User: How does a binder grip a patch made mostly of loops, where aspartates and arginines sit close together among a few nonpolar side chains? The target is a DUF3168 domain-containing protein from Bifidobacterium, and the binder is a nanobody.

Target: MPSTIDPVSLIVSWLTEHPVDRMSVSTTVPADRDPPFTTVRRTGGQLGLLHDTPLLTVRVWHVSEAEAMEAGRRTLDVLRRMSVEHPAVHSLDVLSLYTDRDPDTGRWYAELNLQVGLAPTLPELY

Starting binder: EVQLVESGGGVVQPGGSLRLSCVASRILLGYTSTAWYRQTPGNQRDWLATIFTSGSTNYADSVKGRFTVSRDNAKNTVYLQMNSLRPEDTALYYCRDLFKDYWGQGTLVTVSS

Here is the predicted structure of the unmutated complex.
């Protein structure tokens, strides 16, 4: 595969370095705290020889719908900066933003579905 | 060993009220989120209500407006106040610690004429 960049790790690092309300960012729901916190997961996207376009789901968890949406909008603003400021990110398209409630625990989240265009990285081939 | 013990279940007529209690030992309910569930035979447990560490609460649509979850930290107890009970509320009711996934043994609520 041409890319060695883990897109989930890239997003996690970016959001950690540009925090919204001091939220922790992880790949799984934390077992030791309530919201607010943010989770990042790859949910699809095509792996190309010269171009990776991962589909990522970012969930911004909170205790209420209104707070989840507010934090979600702020998180979207931070993510959109990547396409301008991060050299490995060629594009970042927001496909959807909506709120929903986890039916097992009653926690709210804002869900951002993103398609991220990453430049292929070939250092392992050279 | 952490224990959660539910109590307050019983038989009540439709339209009646019950208050369930979830008392904890060896875990402080003020430092976790507690949720209530119910289960009928042959079905999965259904989520009903959550009280977060902050005291904020969320409810399933099926019980919103009829059930109220609350916490008394001095008694290390979480309550579920159930009003306007219906026959379909008949179930085994459980509390659960959401951080470490501890469950109680359940208390039976029967709503019948």
């Amino acid at each position: 595969m041409p890319s060695t960049i883990d897109p989930v790790s890239l997003i996690v690092s970016w959001l950690t370095e540009h925090p919204v309300d001091r939220m922790s960012v992880s790949t799984t729901v934390p077992a030791d705290r309530d919201p607010p916190f943010t989770t990042v997961r790859r949910t699809g996207g095509q792996l190309g020889l010269l171009h990776d376009t991962p589909l990522l789901t970012v969930r911004v968890w909170h205790v209420s719908e209104a707070e989840a949406m507010e934090a979600g909008r702020r998180t979207l603003d931070v993510l959109r900066r990547m396409s301008v400021e991060h050299p490995a990110v060629h594009s970042l398209d927001v496909l959807s933003l909506y709120t929903d409630r986890d039916p097992d625990t009653g926690r709210w989240y804002a869900e951002l579905n993103l398609q991220v265009g990453l430049a292929p990285t070939l250092p392992e081939l050279y | 060993e952490v224990q959660l013990v539910e109590s307050g279940g019983g038989v009540v007529q439709p339209g009646g009220s019950l208050r369930l209690s979830c008392v904890a030992s060896r875990i402080l309910l003020g430092y976790t989120s507690t949720a209530w569930y119910r289960q009928t035979p042959g079905n999965q447990r259904d989520w009903l209500a959550t009280i977060f560490t902050s005291g904020s609460t969320n409810y399933a649509d099926s019980v919103k407006g009829r059930f109220t979850v609350s916490r008394d930290n001095a008694k290390n107890t979480v309550y579920l106040q159930m009003n306007s009970l219906r026959p379909e509320d008949t179930a085994l009711y459980y509390c659960r610690d959401l951080f470490k996934d501890y469950w109680g043994q359940g208390t039976l609520v029967t709503v019948s004429s």

Advisor: Water already solvates such a patch well, so a binder must replace the hydrogen bonds it displaces while fitting the surface. All structures and binding changes here come from a computational model's assessment of each variant, and none is measured. Numbering is sequential along each chain, with no antibody scheme. Each trial edits the best binder so far, called the parent.

User: What does T53S do in CDR2?

Advisor: Computed binding goes down. Serine keeps threonine's hydroxyl and drops its methyl group, but neither version is placed reliably on the target, so contacts cannot explain the loss. The starting design remains the parent.

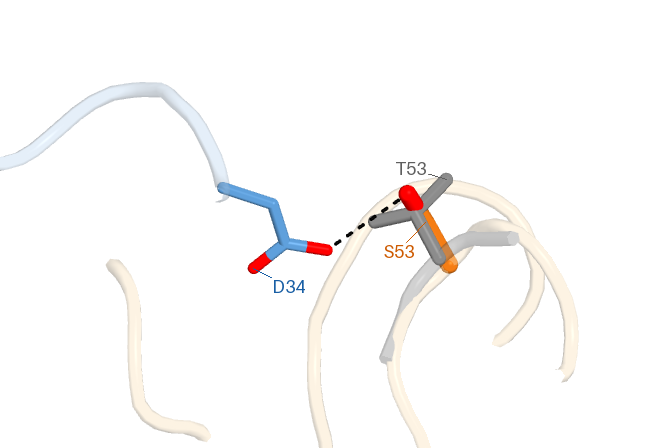
T53S is shown near target D34, with the old side chain gray, the new one orange and the target blue. In every panel, a dashed line is a polar contact in that particular model; the discussion ignores those that don't recur across predictions.

User: And L28D, in CDR1?

Advisor: Computed binding goes up, and this becomes the parent. The binder now has a credible placement, although its D28 makes no lasting contact with the target. A carboxylate may suit this loop better than a greasy leucine, but that is an inference.

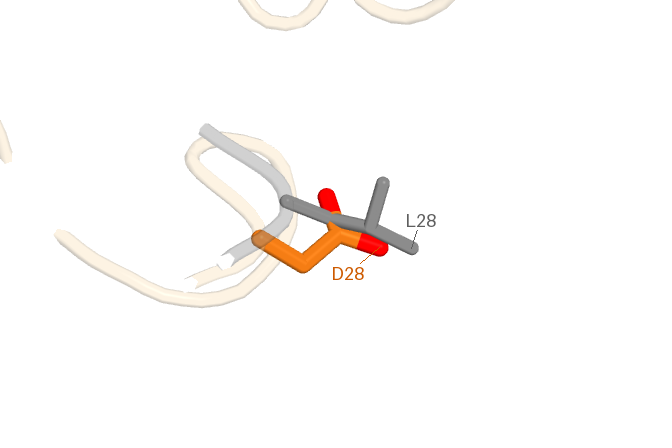
L28D is shown with no target residue close enough to draw.

User: What happens with F52S?

Advisor: It is computed to be strongly unfavorable. In the parent, this CDR2 phenylalanine rests against target D34, V63 and R107, spanning separate stretches of the chain. With serine, the model finds no dependable arrangement of the complex. A small polar group probably cannot replace the ring's broad surface, and F52 stays.

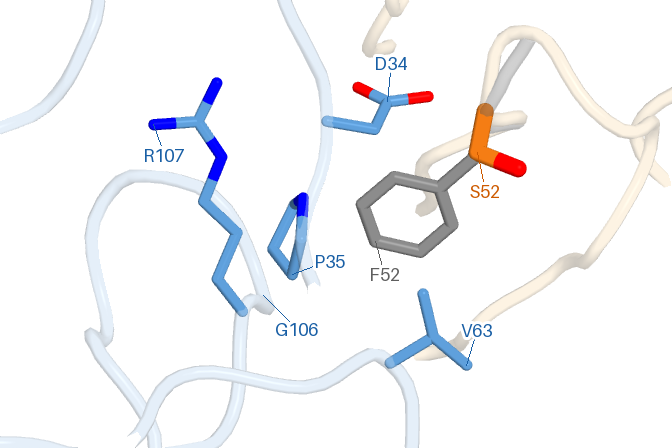
F52S is overlaid on the parent's pose among target D34, V63 and R107.

User: How about a larger ring in CDR3, with F99W?

Advisor: That lowers computed binding, so the parent stands. Binder F99 lies along target A31, D32, R33 and D34. Tryptophan keeps the last three and adds a hydrogen bond to D34, but loses A31. The new bond may not repay the cost of accommodating a bigger ring with a polar group.

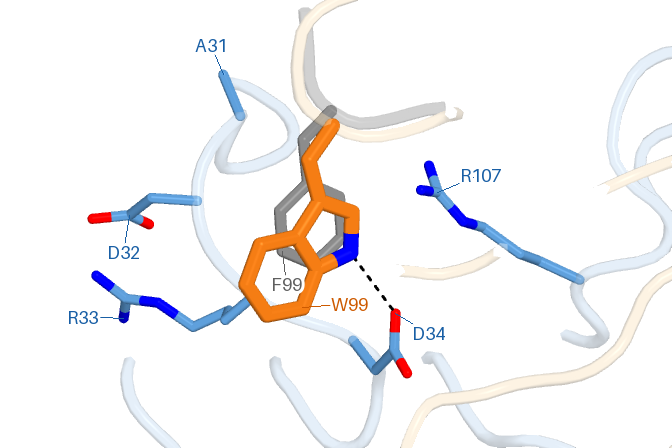
F99W is shown beside target A31, D32, R33, D34 and R107.

User: What comes of R96M, in the same loop?

Advisor: Computed binding drops sharply. Binder R96 forms a salt bridge with target D104, and the methionine variant cannot be placed with confidence. Methionine is long and flexible but neutral, which suggests that the positive charge matters here. Arginine is retained.

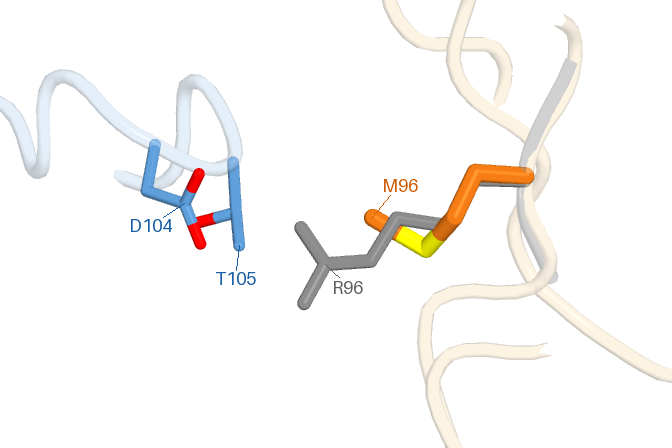
R96M is overlaid on the parent's pose near target D104 and T105.

User: How does L98H fare?

Advisor: This edit is computed to be very unfavorable and is set aside. L98, in the binder's CDR3, sits against target T105, whose methyl group offers a small nonpolar surface. Histidine leaves the binder's position uncertain, perhaps because a flat, polar ring fits that spot poorly.

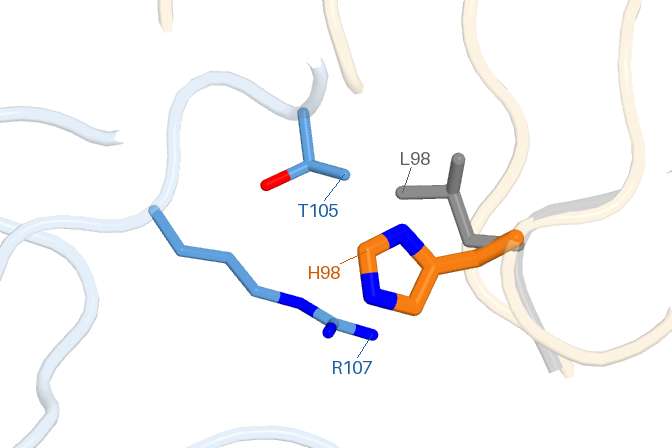
L98H is overlaid on the parent's pose beside target T105 and R107.

User: And the more flexible L98Q?

Advisor: Computed binding again falls steeply. Where leucine meets target T105, glutamine yields no trustworthy complex. The two side chains are broadly similar in size, so the polar amide or the loss of leucine's shape may be responsible. The parent is unchanged.

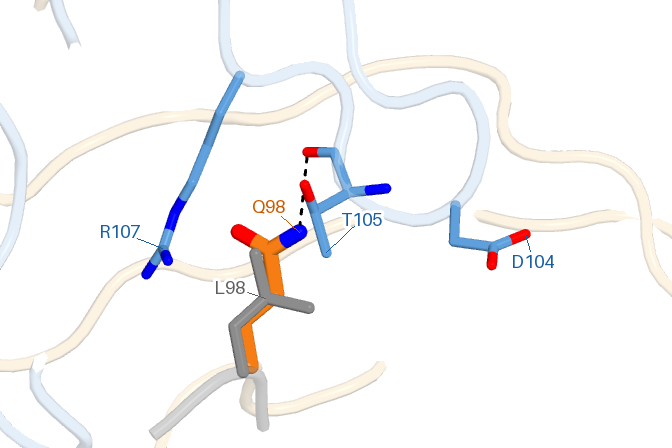
L98Q is shown with target D104, T105 and R107.

User: What about the shorter L98T?

Advisor: Computed binding goes down, though less severely than with histidine or glutamine. The binder still has a placement, but its T98 makes no consistent contact with the target. Threonine is probably too short to reach target T105 as leucine does, and L98 stays.

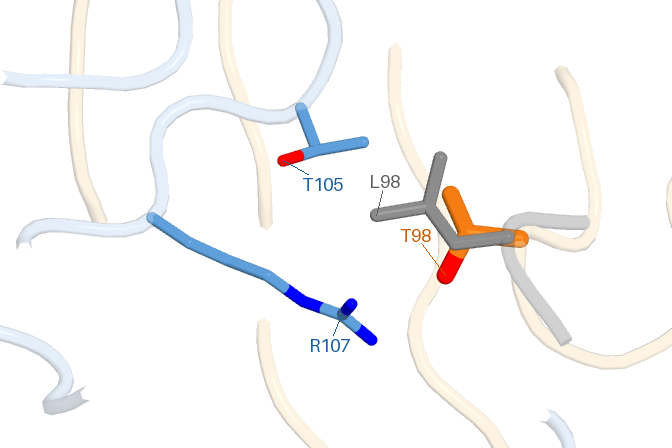
L98T is shown near target T105 and R107.

User: Back in CDR1, what does Y31L do?

Advisor: It is computed to be favorable, making L28D+Y31L the parent. Neither tyrosine nor leucine holds a steady contact with the target here, so the contacts do not explain the gain. The smaller aliphatic side chain might change how the binder's own loops settle.

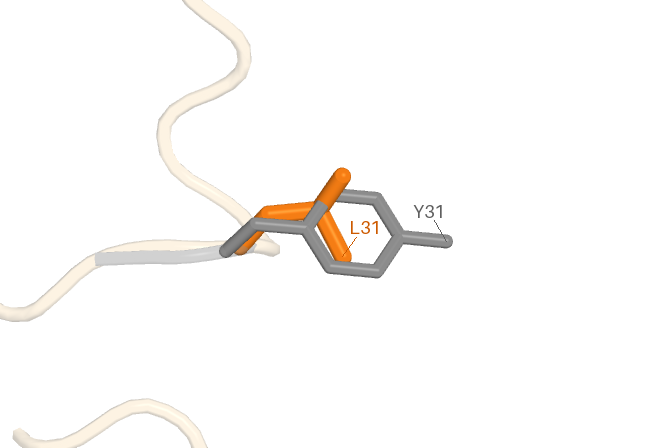
Y31L is shown with no target residue within drawing range.

User: What is the effect of S54A in CDR2?

Advisor: Computed binding rises, and the edit joins the parent. Serine only grazes target D34, and so does alanine. Removing a hydroxyl that has no hydrogen-bond partner on the target could make it easier to shed water, though the contacts show no clear cause.

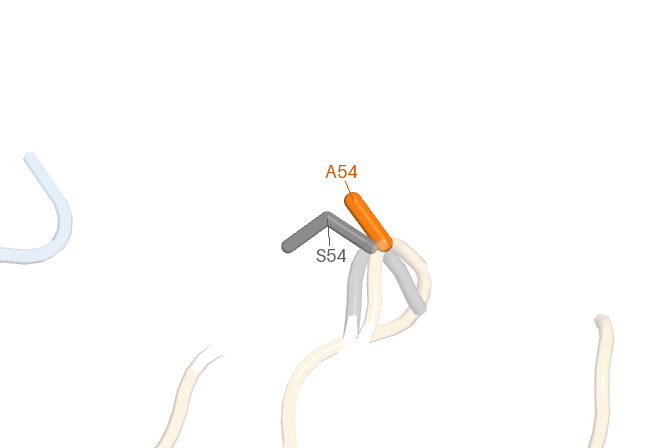
S54A is shown with no target residue near enough to include.

User: How does L98Y compare with that parent?

Advisor: Its computed binding is far lower, so leucine remains. The parent's L98 still touches target T105, while tyrosine gives no reliable placement. Taken with histidine, glutamine and threonine, this suggests a need for a medium-sized, nonpolar side chain.

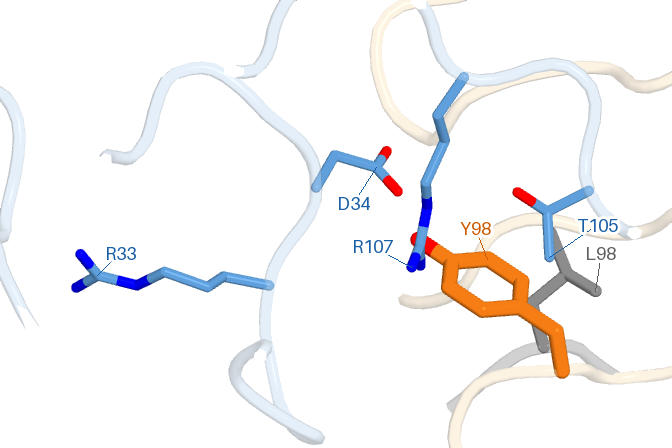
L98Y is overlaid on the parent's pose among target R33, D34, T105 and R107.

User: What if F99Y adds a hydroxyl to the neighboring ring?

Advisor: The edit is computed to be unfavorable and is dropped. In this parent, F99 lies against target D32, R33 and D34. Tyrosine keeps those contacts and hydrogen-bonds to both the backbone and the side chain of D34. As with tryptophan, added bonding brings no predicted gain, possibly because the extra bulk and the removal of water from polar groups cost more than the bonds return.

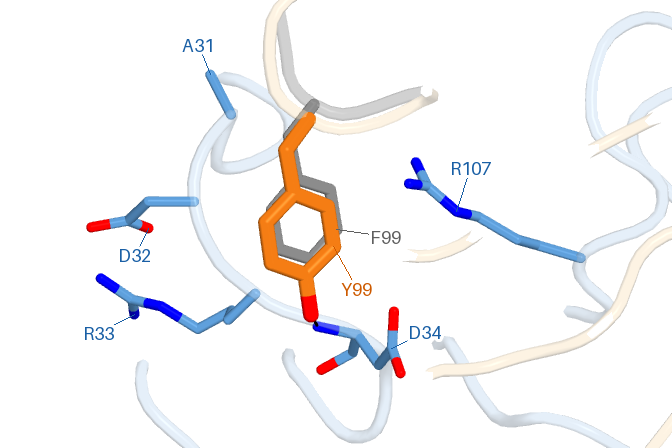
F99Y is shown alongside target A31, D32, R33, D34 and R107.

User: And the same swap in CDR2, F52Y?

Advisor: Computed binding goes down by a large margin. Tyrosine keeps target D34 and V63 but trades R107 for P35. Elsewhere, binder W47 gains a hydrogen bond to the backbone of target T105, while binder L98 loses its contact with that residue. The hydroxyl seems to shift the fit well beyond its own position. The parent keeps F52.

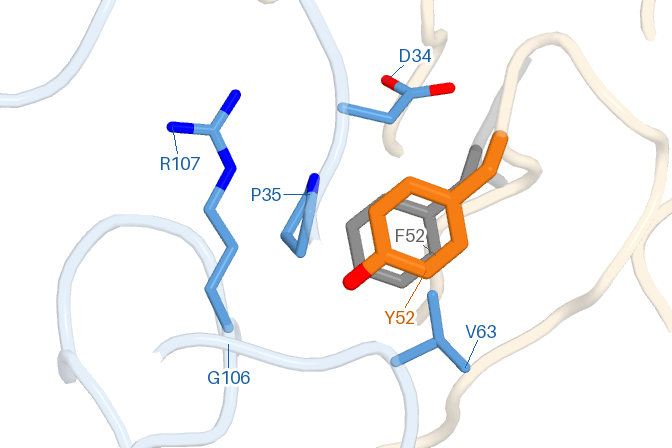
F52Y is shown among target D34, P35, V63, G106 and R107.

User: What does removing that side chain with F52G do?

Advisor: It is computed to be highly unfavorable and is not kept. Glycine has nothing to offer target D34, V63 and R107 in place of the ring, and no convincing complex emerges. With the serine and tyrosine trials, this points to a need for both phenylalanine's bulk and its nonpolar tip.

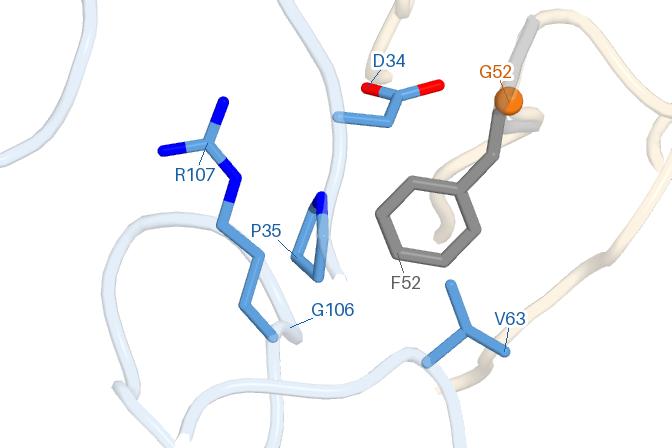
F52G is overlaid on the parent's pose near target D34, V63 and R107.

User: How does T50A turn out?

Advisor: There is a large fall in computed binding. T50, in the binder's CDR2, hydrogen-bonds to the backbone of target T105. Alanine has no hydroxyl to do this, and the binder's placement becomes uncertain. That bond plausibly helps align the two surfaces, and threonine stays.

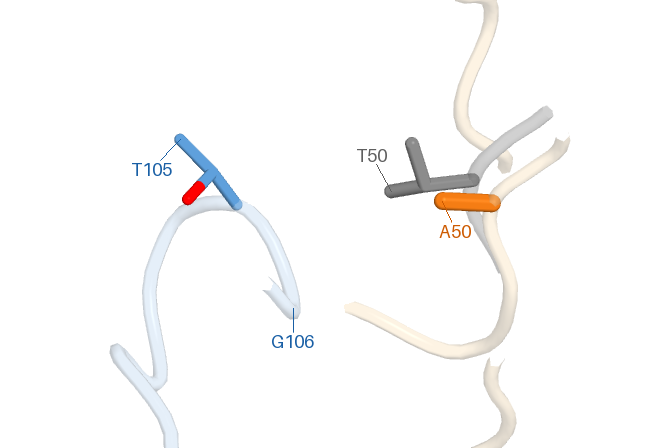
T50A is shown next to target T105 and G106.

User: And S33P, in CDR1?

Advisor: Computed binding declines sharply, leaving the parent as it is. Binder S33 hydrogen-bonds to target D34, whereas proline merely presses against it. New packing of binder F52 with target P35, and of binder T53 with target D34, does not compensate. The lost bond is a likely cause, although proline also constrains the backbone, and this trial cannot separate the two effects.

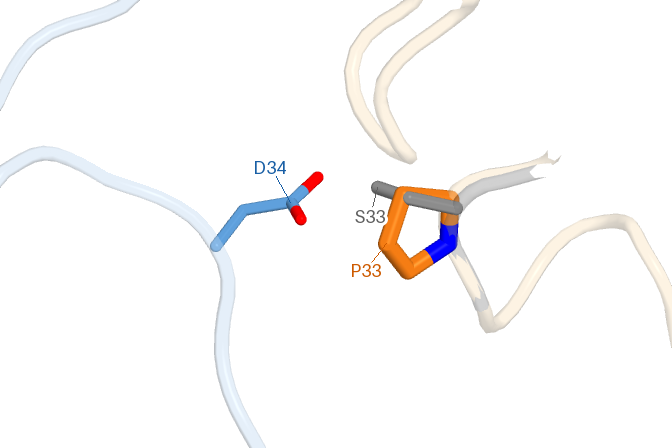
S33P is shown beside target D34.

User: Which design comes out best overall?

Advisor: It is L28D+Y31L+S54A, with computed binding far above the start and an interface predicted with moderate confidence. None of its edits makes a substantial target contact, so their benefit appears indirect.

Final binder: EVQLVESGGGVVQPGGSLRLSCVASRIDLGLTSTAWYRQTPGNQRDWLATIFTAGSTNYADSVKGRFTVSRDNAKNTVYLQMNSLRPEDTALYYCRDLFKDYWGQGTLVTVSS

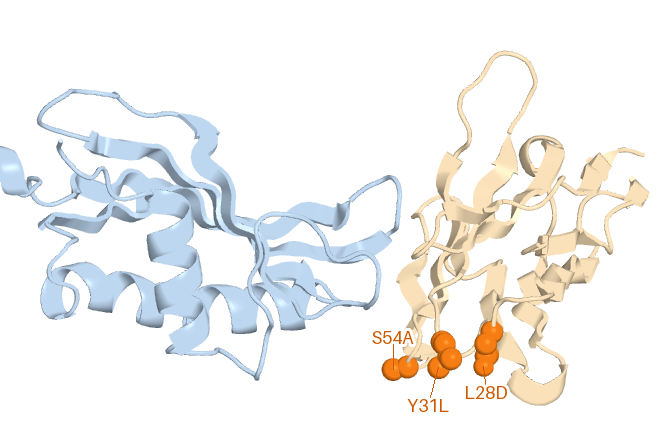
The whole final complex shows the target in pale blue, the binder in pale orange and the side chains that differ from the start as orange spheres.

User: So what does this target want from a binder?

Advisor: The predictions favor well-placed polar partners for two target aspartates. D34 takes hydrogen bonds from binder S33 and from both the side chain and backbone of T53, while D104 pairs with the positive charge of binder R96.

The target's backbone offers further anchors: binder T50 bonds to it at T105, Y37 at D104, and N58 at V63 and G106. Binder framework residue W47 covers target R101, D104, T105 and G106, and the backbone of binder Y59 bonds to target R101. Of these binder positions only T50 is probed by an edit, so the others' roles rest on the modelled structure alone.

Around those bonds, the predictions favor closely fitting nonpolar side chains: phenylalanine at binder position 52 against target D34, V63 and R107, leucine at 98 against T105, and phenylalanine at 99 along D32 to D34. They disfavor shrinking F52, adding polar groups at these three positions even where new hydrogen bonds form, neutralizing R96, removing the hydroxyls of S33 or T50, and trimming T53 to serine. The computed gains come from keeping these contact residues and adjusting nearby CDR1 and CDR2 positions.